Designing a minibinder for Synechocystis single-stranded DNA-binding protein

A phenylalanine sits on a strand near the start of our target, the single-stranded DNA-binding protein of Synechocystis. Around its ring lies a patch of mostly nonpolar side chains, bordered by loops and charged residues.

Target sequence: MNNFVLMATVIREPELRFTKENQTPVCEFLVEFPGIRDDSPKESLKVVGWGNLANTIKETYHPGDRLIIEGRLGMNMVERQEGFKEKRAELTASRISLLDSGNATAPGPLSPPLDEFEPVDANGGTDDIPF

The 66-residue starting binder: DDDDDDDEKILYIIYRAIYYIIYQLRNNKDLSSDEKYILRRSLRSNFDFLYQFYRKIIAKRFKDDQ

Predicted structure:
Amino acid sequence: MNNFVLMATVIREPELRFTKENQTPVCEFLVEFPGIRDDSPKESLKVVGWGNLANTIKETYHPGDRLIIEGRLGMNMVERQEGFKEKRAELTASRISLLDSGNATAPGPLSPPLDEFEPVDANGGTDDIPF
Amino acid sequence: DDDDDDDEKILYIIYRAIYYIIYQLRNNKDLSSDEKYILRRSLRSNFDFLYQFYRKIIAKRFKDDQ
């Protein structure tokens, strides 16, 4: 199965455009992710979404957002306006999830509601979460 | 020649993606339970992808060395 998953940060605003023949939406944006070592430069990667996903990307994601991106990873030839051709890795997204920067706080009490009275486990109650 | 460079770049990107997910799971205290679940599932997918990609490289190199 050729399904790659990347955790990365959006560094450029997504750009939405449409194909000439079929008016299919396509949205492109750039993400970055860190190297293996602290002193390694960050790597950037172009992400492309098609169809309904392209519209969702344009409306939803912005620079600074941390994402989990699932898709197909490959190399593609990219042509600049200057006439340059450059080969870059490209991720064609099939699914994208936004990561929150911290734990979500419930709008009500910090503990679960007690009126349900459904304990998780008497022996390992609150601190017995496997990794 | 260019194909070999492409394969090495793809392999490196997969490796970095796996490493970063593991790093986040081990070190990021702010991850929610749902986020941890997604990241753990993502590791399995990436290991499967890494294995399949590596098999393609090995098969290609045997052919090219002939």

That ring is the target's Phe4, and two binder helices meet over it: the first brings Ile13, Ile14 and Ala17, the second Asn46 and Phe49. All structures here are computed, and each mutation's effect is inferred from those predictions rather than measured. Mutations are always in the binder, and each mutant is built on and compared with the best design so far.

Mutant 1. Problem: What do I14M, A17L, Y20E and R40V do to the starting design? Solution: Predicted binding is far weaker, with no reliable placement on the target. Binder Ala17 lay against target Phe4, and binder Tyr20 against target Met7 and Pro34. Leucine may crowd the first spot, while glutamate brings charge to the nonpolar second.

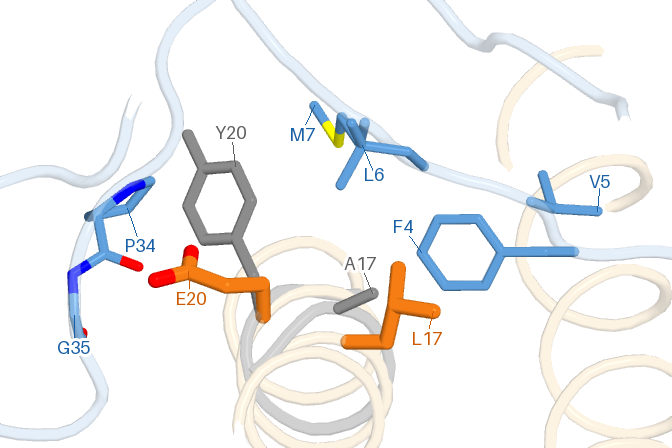
A17L and Y20E overlaid on the earlier pose near target Phe4, Met7 and Pro34, with old side chains gray, new ones orange and target residues blue. In every panel, a dashed line is a polar contact in that particular model; the text counts only contacts that most of the models share.

Mutant 2. Problem: How do L25V, L31F, R40L and F49I fare? Solution: This is expected to be a much weaker binder, and its position is uncertain. Of the replaced residues, only Phe49 had steady contacts, with target Asn2, Phe4 and Leu73. Isoleucine may not cover that surface as a ring does.

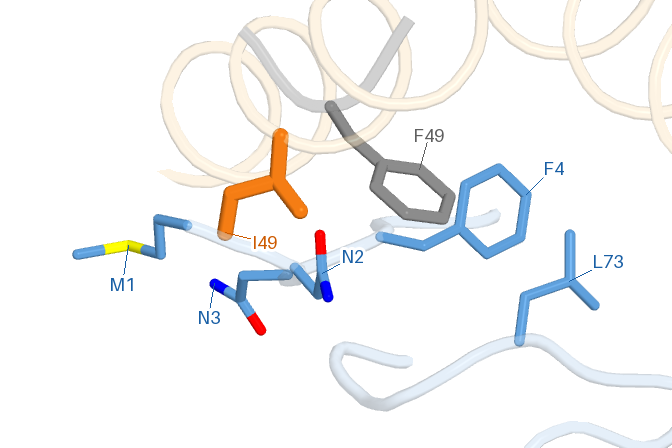
F49I overlaid on the earlier pose beside target Asn2, Phe4 and Leu73.

Mutant 3. Problem: What follows from I14Q, N28R and R40K? Solution: Predicted binding is much weaker, and no dependable complex emerges. Binder Asn28 only grazed target Arg66, but an arginine there could be repelled. Glutamine at 14 also puts a polar group where isoleucine met target Phe4.

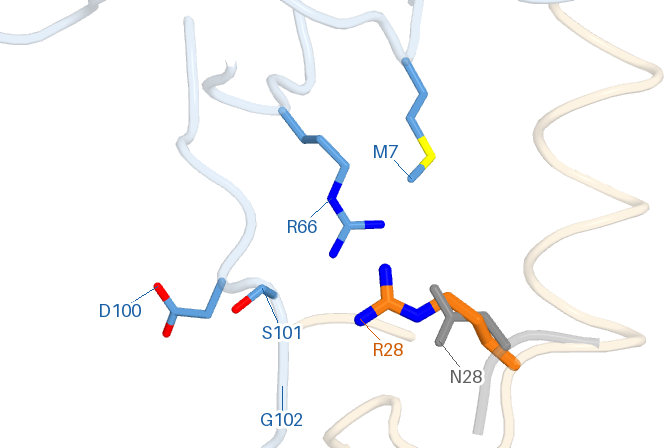
N28R overlaid on the earlier pose near target Arg66 and Asp100.

Mutant 4. Problem: What about K9R, R40Y and N46E? Solution: A far weaker binder is expected, with no clear docking position. Binder Asn46 hydrogen-bonded to the backbone of target Val5, a close fit that the longer glutamate may be unable to match.

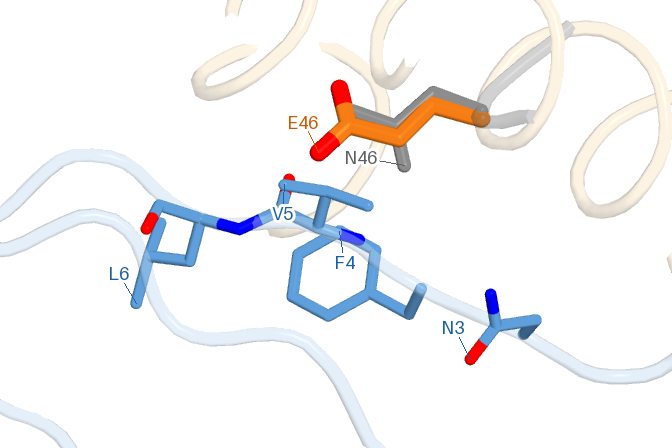
N46E overlaid on the earlier pose beside target Phe4 and Val5.

Mutant 5. Problem: Where do D2S, I21F, L31N and K56P lead? Solution: To far weaker predicted binding and an unresolved pose. Only binder Ile21 reached the target, brushing its Val5 and Met7, so lost contacts explain little. Phenylalanine might crowd that spot, or proline might disrupt the second helix.

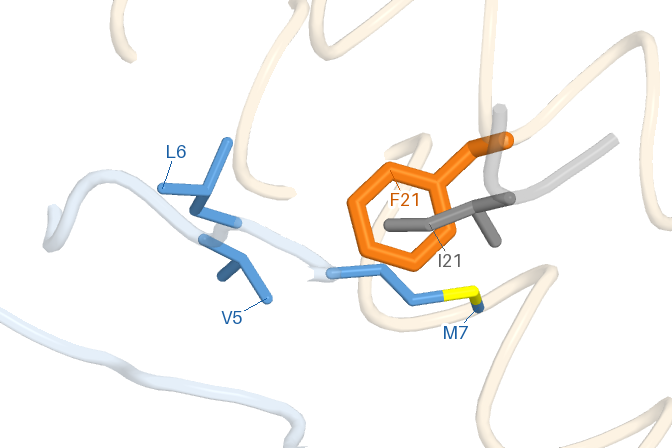
I21F beside target Val5, Leu6 and Met7.

Mutant 6. Problem: How does the design respond to Y19F, I38F and R40P? Solution: Predicted binding weakens sharply, leaving no trustworthy pose. Y19F removes the hydroxyl that could bond to target Ile36's backbone, I38F adds bulk against target Ile68, and proline may kink the second helix.

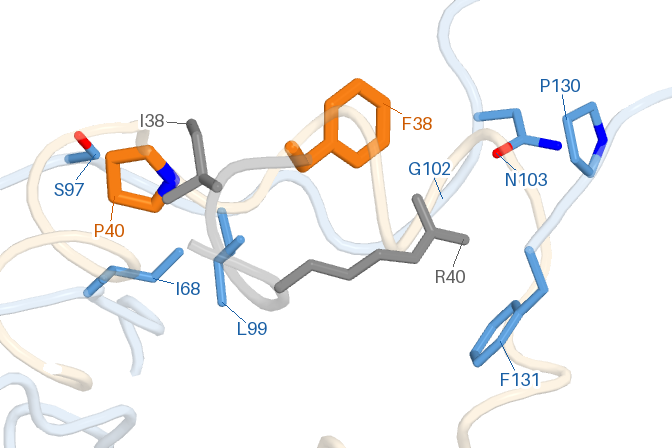
R40P and I38F overlaid on the earlier pose near target Ile68 and Leu99.

Mutant 7. Problem: What comes of S33K, I38L and S45I? Solution: Predicted binding is stronger, and all three mutations are carried forward. Binder Ser45 hydrogen-bonded to target Asn3's backbone; isoleucine instead lies across target Asn3, Phe4 and Val5, plausibly burying more nonpolar surface. Binder Leu38 still meets target Ile68, and position 33 has no steady partner. The pose also shifts, and binder Arg41 gains a salt bridge to target Glu70.

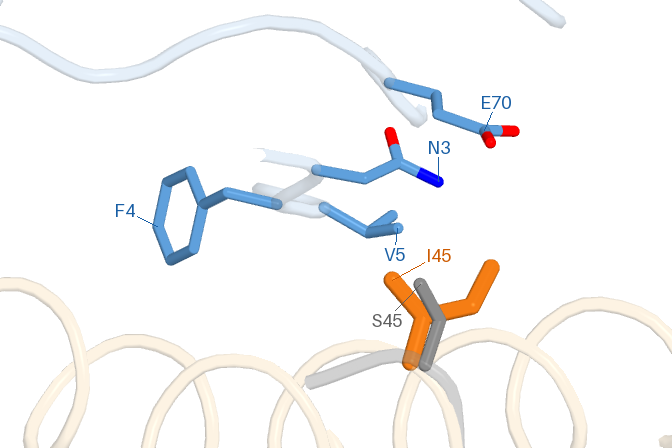
S45I near target Asn3, Phe4, Val5 and Glu70, with the old binder overlaid on the new pose.

Mutant 8. Problem: What happens with I10M, Y23D and N46D? Solution: Predicted binding is about the same, so these are not kept. Despite a shifted pose, binder Met10 covers target Leu73, Gly74 and Met75 as isoleucine did. Binder Asp46, close to asparagine in size, preserves the bond to target Val5's backbone.

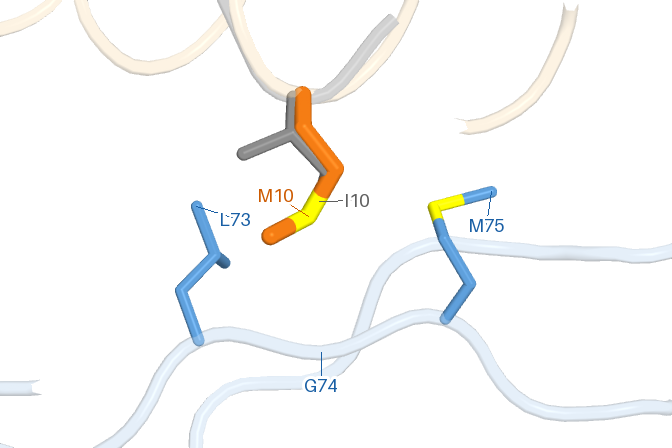
I10M against target Leu73, Gly74 and Met75.

Mutant 9. Problem: How do I14V, R16K, I45H and F47Y compare? Solution: The mutant is expected to be a weaker binder. Binder Lys16 retains arginine's salt bridge to target Glu43 but not its bond to target Pro34's backbone. Binder His45 touches only target Val5, and binder Ile13 also leaves target Phe4 as the pose moves. Thinner coverage of that ring may be the cost.

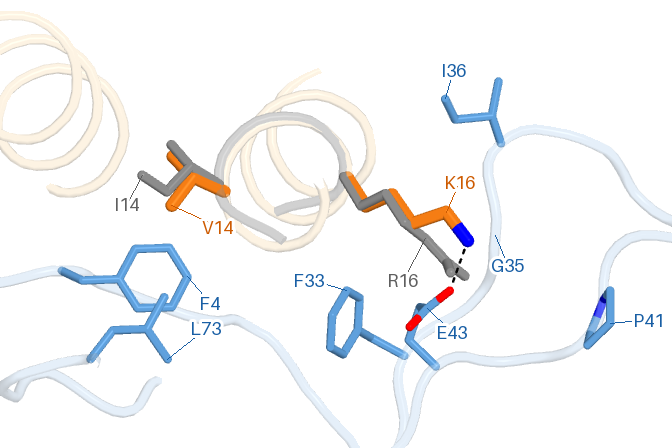
R16K and I14V near target Phe4, Phe33 and Glu43, with the old binder overlaid on the new pose.

Mutant 10. Problem: What is the effect of D6N, L39A and S42L? Solution: Much weaker binding is predicted, without a settled pose. D6N removes the charge that paired with target Lys87, L39A shortens a side chain resting on target Ile68, and S42L enlarges one against target Val5. Any of these could contribute.

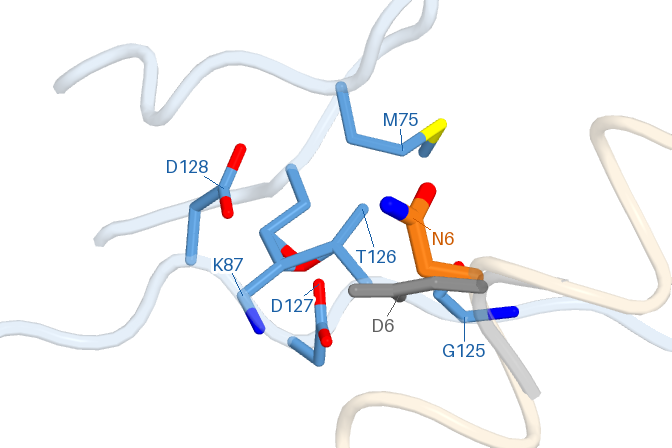
D6N overlaid on the earlier pose near target Met75 and Lys87.

Mutant 11. Problem: What do I13V, A17F, Y19I and I45Y bring? Solution: Predicted binding is far weaker, and the binder cannot be placed reliably. Binder positions 13, 17 and 45 all touched target Phe4, where two new aromatic rings may not fit.

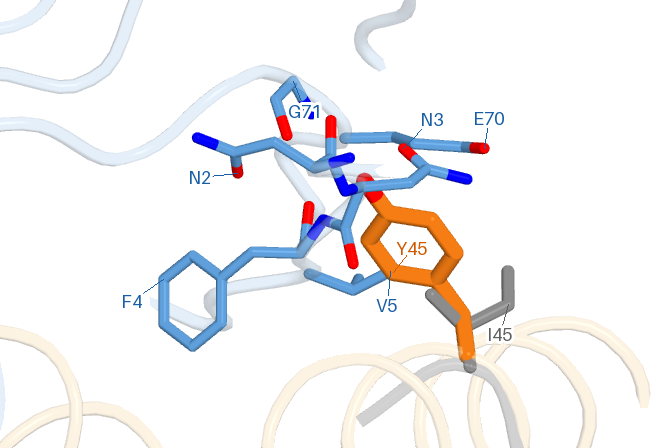
I45Y overlaid on the earlier pose beside target Asn3, Phe4 and Val5.

Mutant 12. Problem: How do D2P, D5E, Y23D and F47I turn out? Solution: This mutant is expected to be a stronger binder and becomes the best design so far. The pose shifts, but none of these positions steadily touches the target before or after, so contacts do not explain the gain.

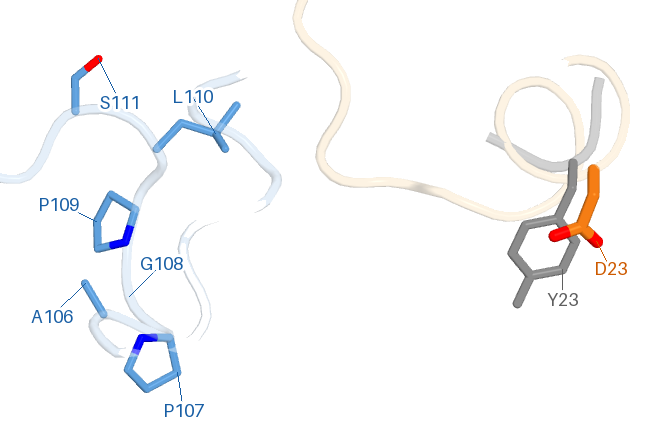
Y23D with the target stretch from Ala106 to Ser111.

Mutant 13. Problem: What changes with R16H, N28Q and E35N? Solution: Predicted binding is weaker. Binder His16 loses arginine's salt bridge to target Glu43 and bonds to the backbone of target Ile36 instead of Pro34. Binder Asn35 stays on target Leu99 but lacks glutamate's hydrogen bonds to target Asp100 and Ser101, perhaps because it is shorter.

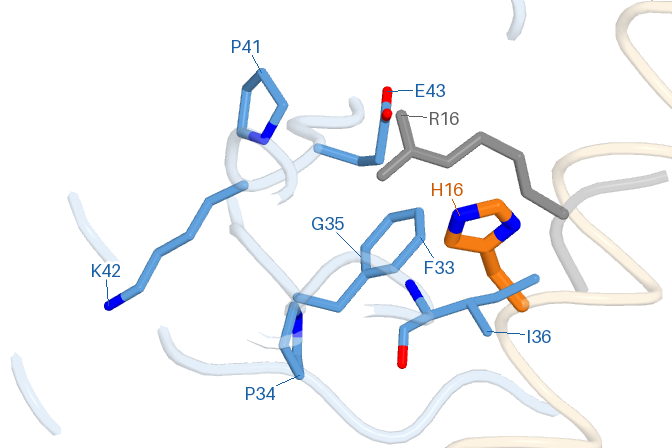
R16H among target Phe33, Pro34, Ile36 and Glu43.

Mutant 14. Problem: Where do Y20F, L39I and S42L take the design? Solution: A far weaker binder is expected. Binder Phe20 keeps tyrosine's packing but cannot hydrogen-bond to target Arg66. Binder Leu42 reaches target Ile68 as well as Val5, while its helix loses links to target Glu70 and Ser101. The extra bulk may be displacing that helix.

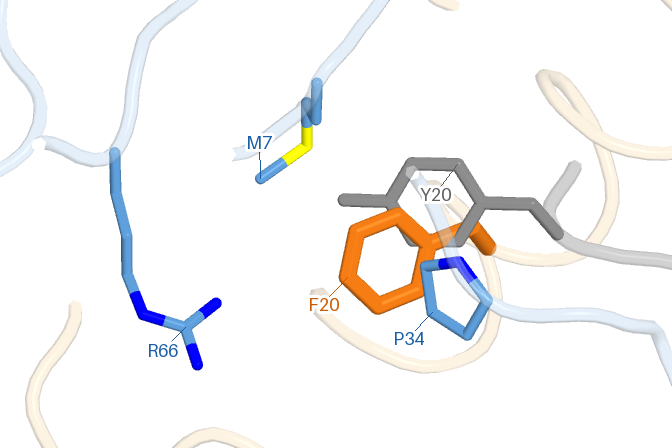
Y20F beside target Met7, Pro34 and Arg66.

Mutant 15. Problem: What results from D30Y, L39F, S42T and Q52N? Solution: Predicted binding is much weaker, with no convincing arrangement of the pair. Binder Leu39 and Ser42 sat over target Val5, Met7 and Ile68, and both replacements are larger, so crowding is plausible. Binder Gln52's bond to target Met1's backbone may also be lost.

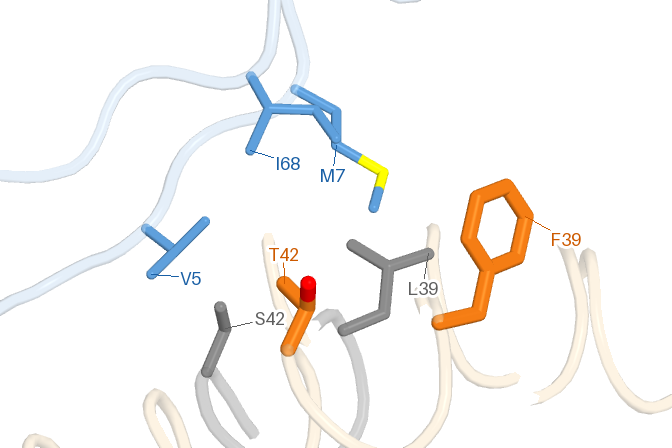
S42T and L39F by target Val5, Met7 and Ile68.

Mutant 16. Problem: What about I14L, Y19H, E35Q and Q52R? Solution: Predicted binding is essentially unchanged, and the best design so far stands. Binder Leu14, His19 and Gln35 still rest on target Phe4, Ile36 and Leu99, respectively. Binder Arg52 loses the bond to target Met1, and the shifted pose sheds some packing on target Leu73 and Gly74, at no evident net cost.

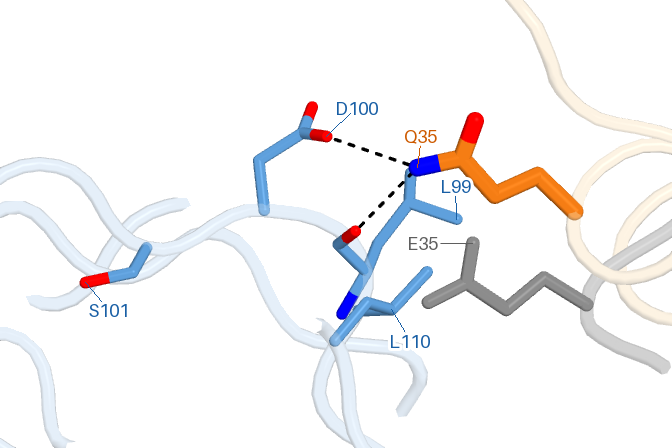
E35Q near target Leu99, Asp100 and Ser101.

Mutant 17. Problem: How do K9M, A17E and R41M perform? Solution: They make predicted binding far weaker. Binder Glu17 reaches target Leu6 and bonds to target Met7's backbone, but burying a charge where alanine met target Phe4 is probably costly. Salt bridges also vanish between binder position 41 and target Glu70, and between binder Arg16 and target Glu43.

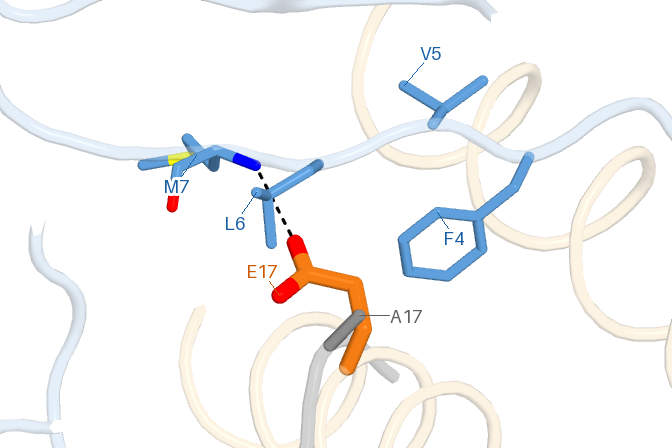
A17E against target Phe4, Leu6 and Met7.

Mutant 18. Problem: What do R16M, D30K, E35D and L39I add up to? Solution: Binding is predicted to stay about level, and none is kept. Binder Met16 lies against target Phe33, Ile36 and Glu43 as arginine did, without the salt bridge, suggesting that this charge pair is dispensable. Binder Ile39 keeps target Met7 but leaves target Ile68.

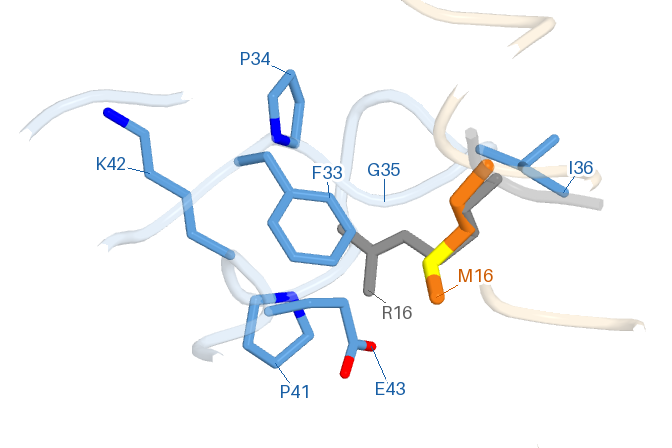
R16M among target Phe33, Ile36 and Glu43.

Mutant 19. Problem: What happens with R16E, I21H and D34R? Solution: Stronger binding is predicted, and all three are adopted. Where isoleucine only skimmed the surface, binder His21 settles on target Leu6 and Met7 and bonds to the latter's backbone. Binder Arg34, replacing an unengaged aspartate, bonds to target Leu98's backbone. Binder Glu16 keeps its position's packing but faces the like charge of target Glu43, so the new bonds may be outweighing a penalty.

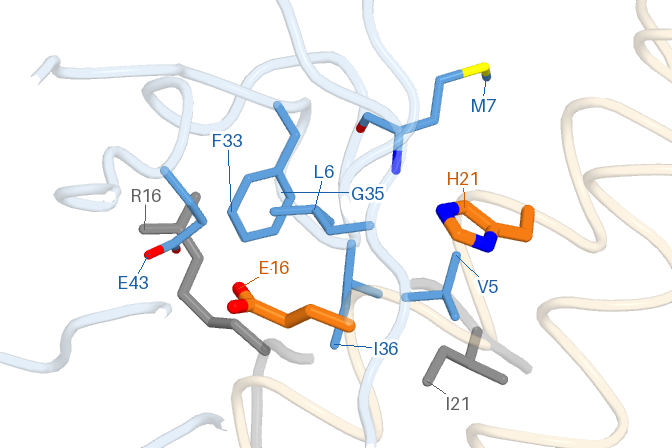
R16E and I21H near target Leu6, Met7, Phe33 and Glu43.

Mutant 19 is the best design overall, combining its own mutations with those of mutants 7 and 12. It is expected to be a far stronger binder than the start, and its interface is predicted with confidence.

Final sequence: DPDDEDDEKILYIIYEAIYYHIDQLRNNKDLSKREKYLLRRSLRINIDFLYQFYRKIIAKRFKDDQ

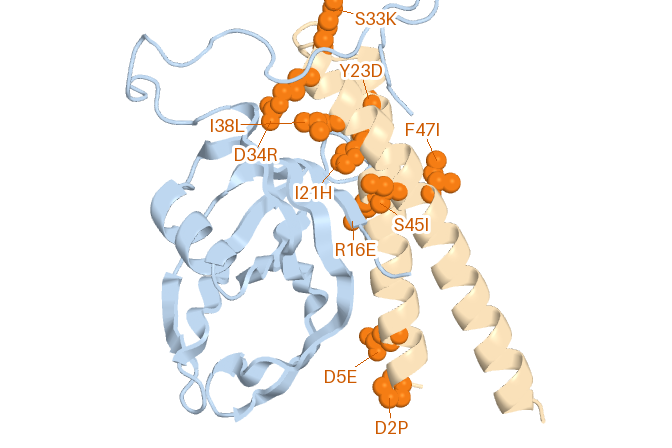
The final complex, with the target pale blue, the binder pale orange and side chains that differ from the start as orange spheres.

The predictions favor nonpolar cover over the target's strands. Binder Ile13, Ile14, Ala17 and Phe49 surround target Phe4, while binder Ile10 covers target Leu73 to Met75. Binder Ile45, Leu38 and Leu39 supply aliphatic side chains for target Val5, Ile68 and Met7, respectively, and binder tyrosines 12, 15, 19 and 20 line the target's Phe33 to Ile36 stretch.

They also favor hydrogen bonds to the target's backbone, from binder His21, Arg34 and Asn46, and salt bridges from binder Asp6 and Arg41 to target Lys87 and Glu70. Binder position 16 packs against the target but does not appear to need a positive charge.

What the predictions discourage is bulk at binder positions 17 and 42, where every larger replacement came in a mutant with far weaker predicted binding. Losing the binder's Tyr20 or Phe49, or placing proline inside its second helix, also looks risky. Because the mutations always came in groups, each of these preferences remains an inference.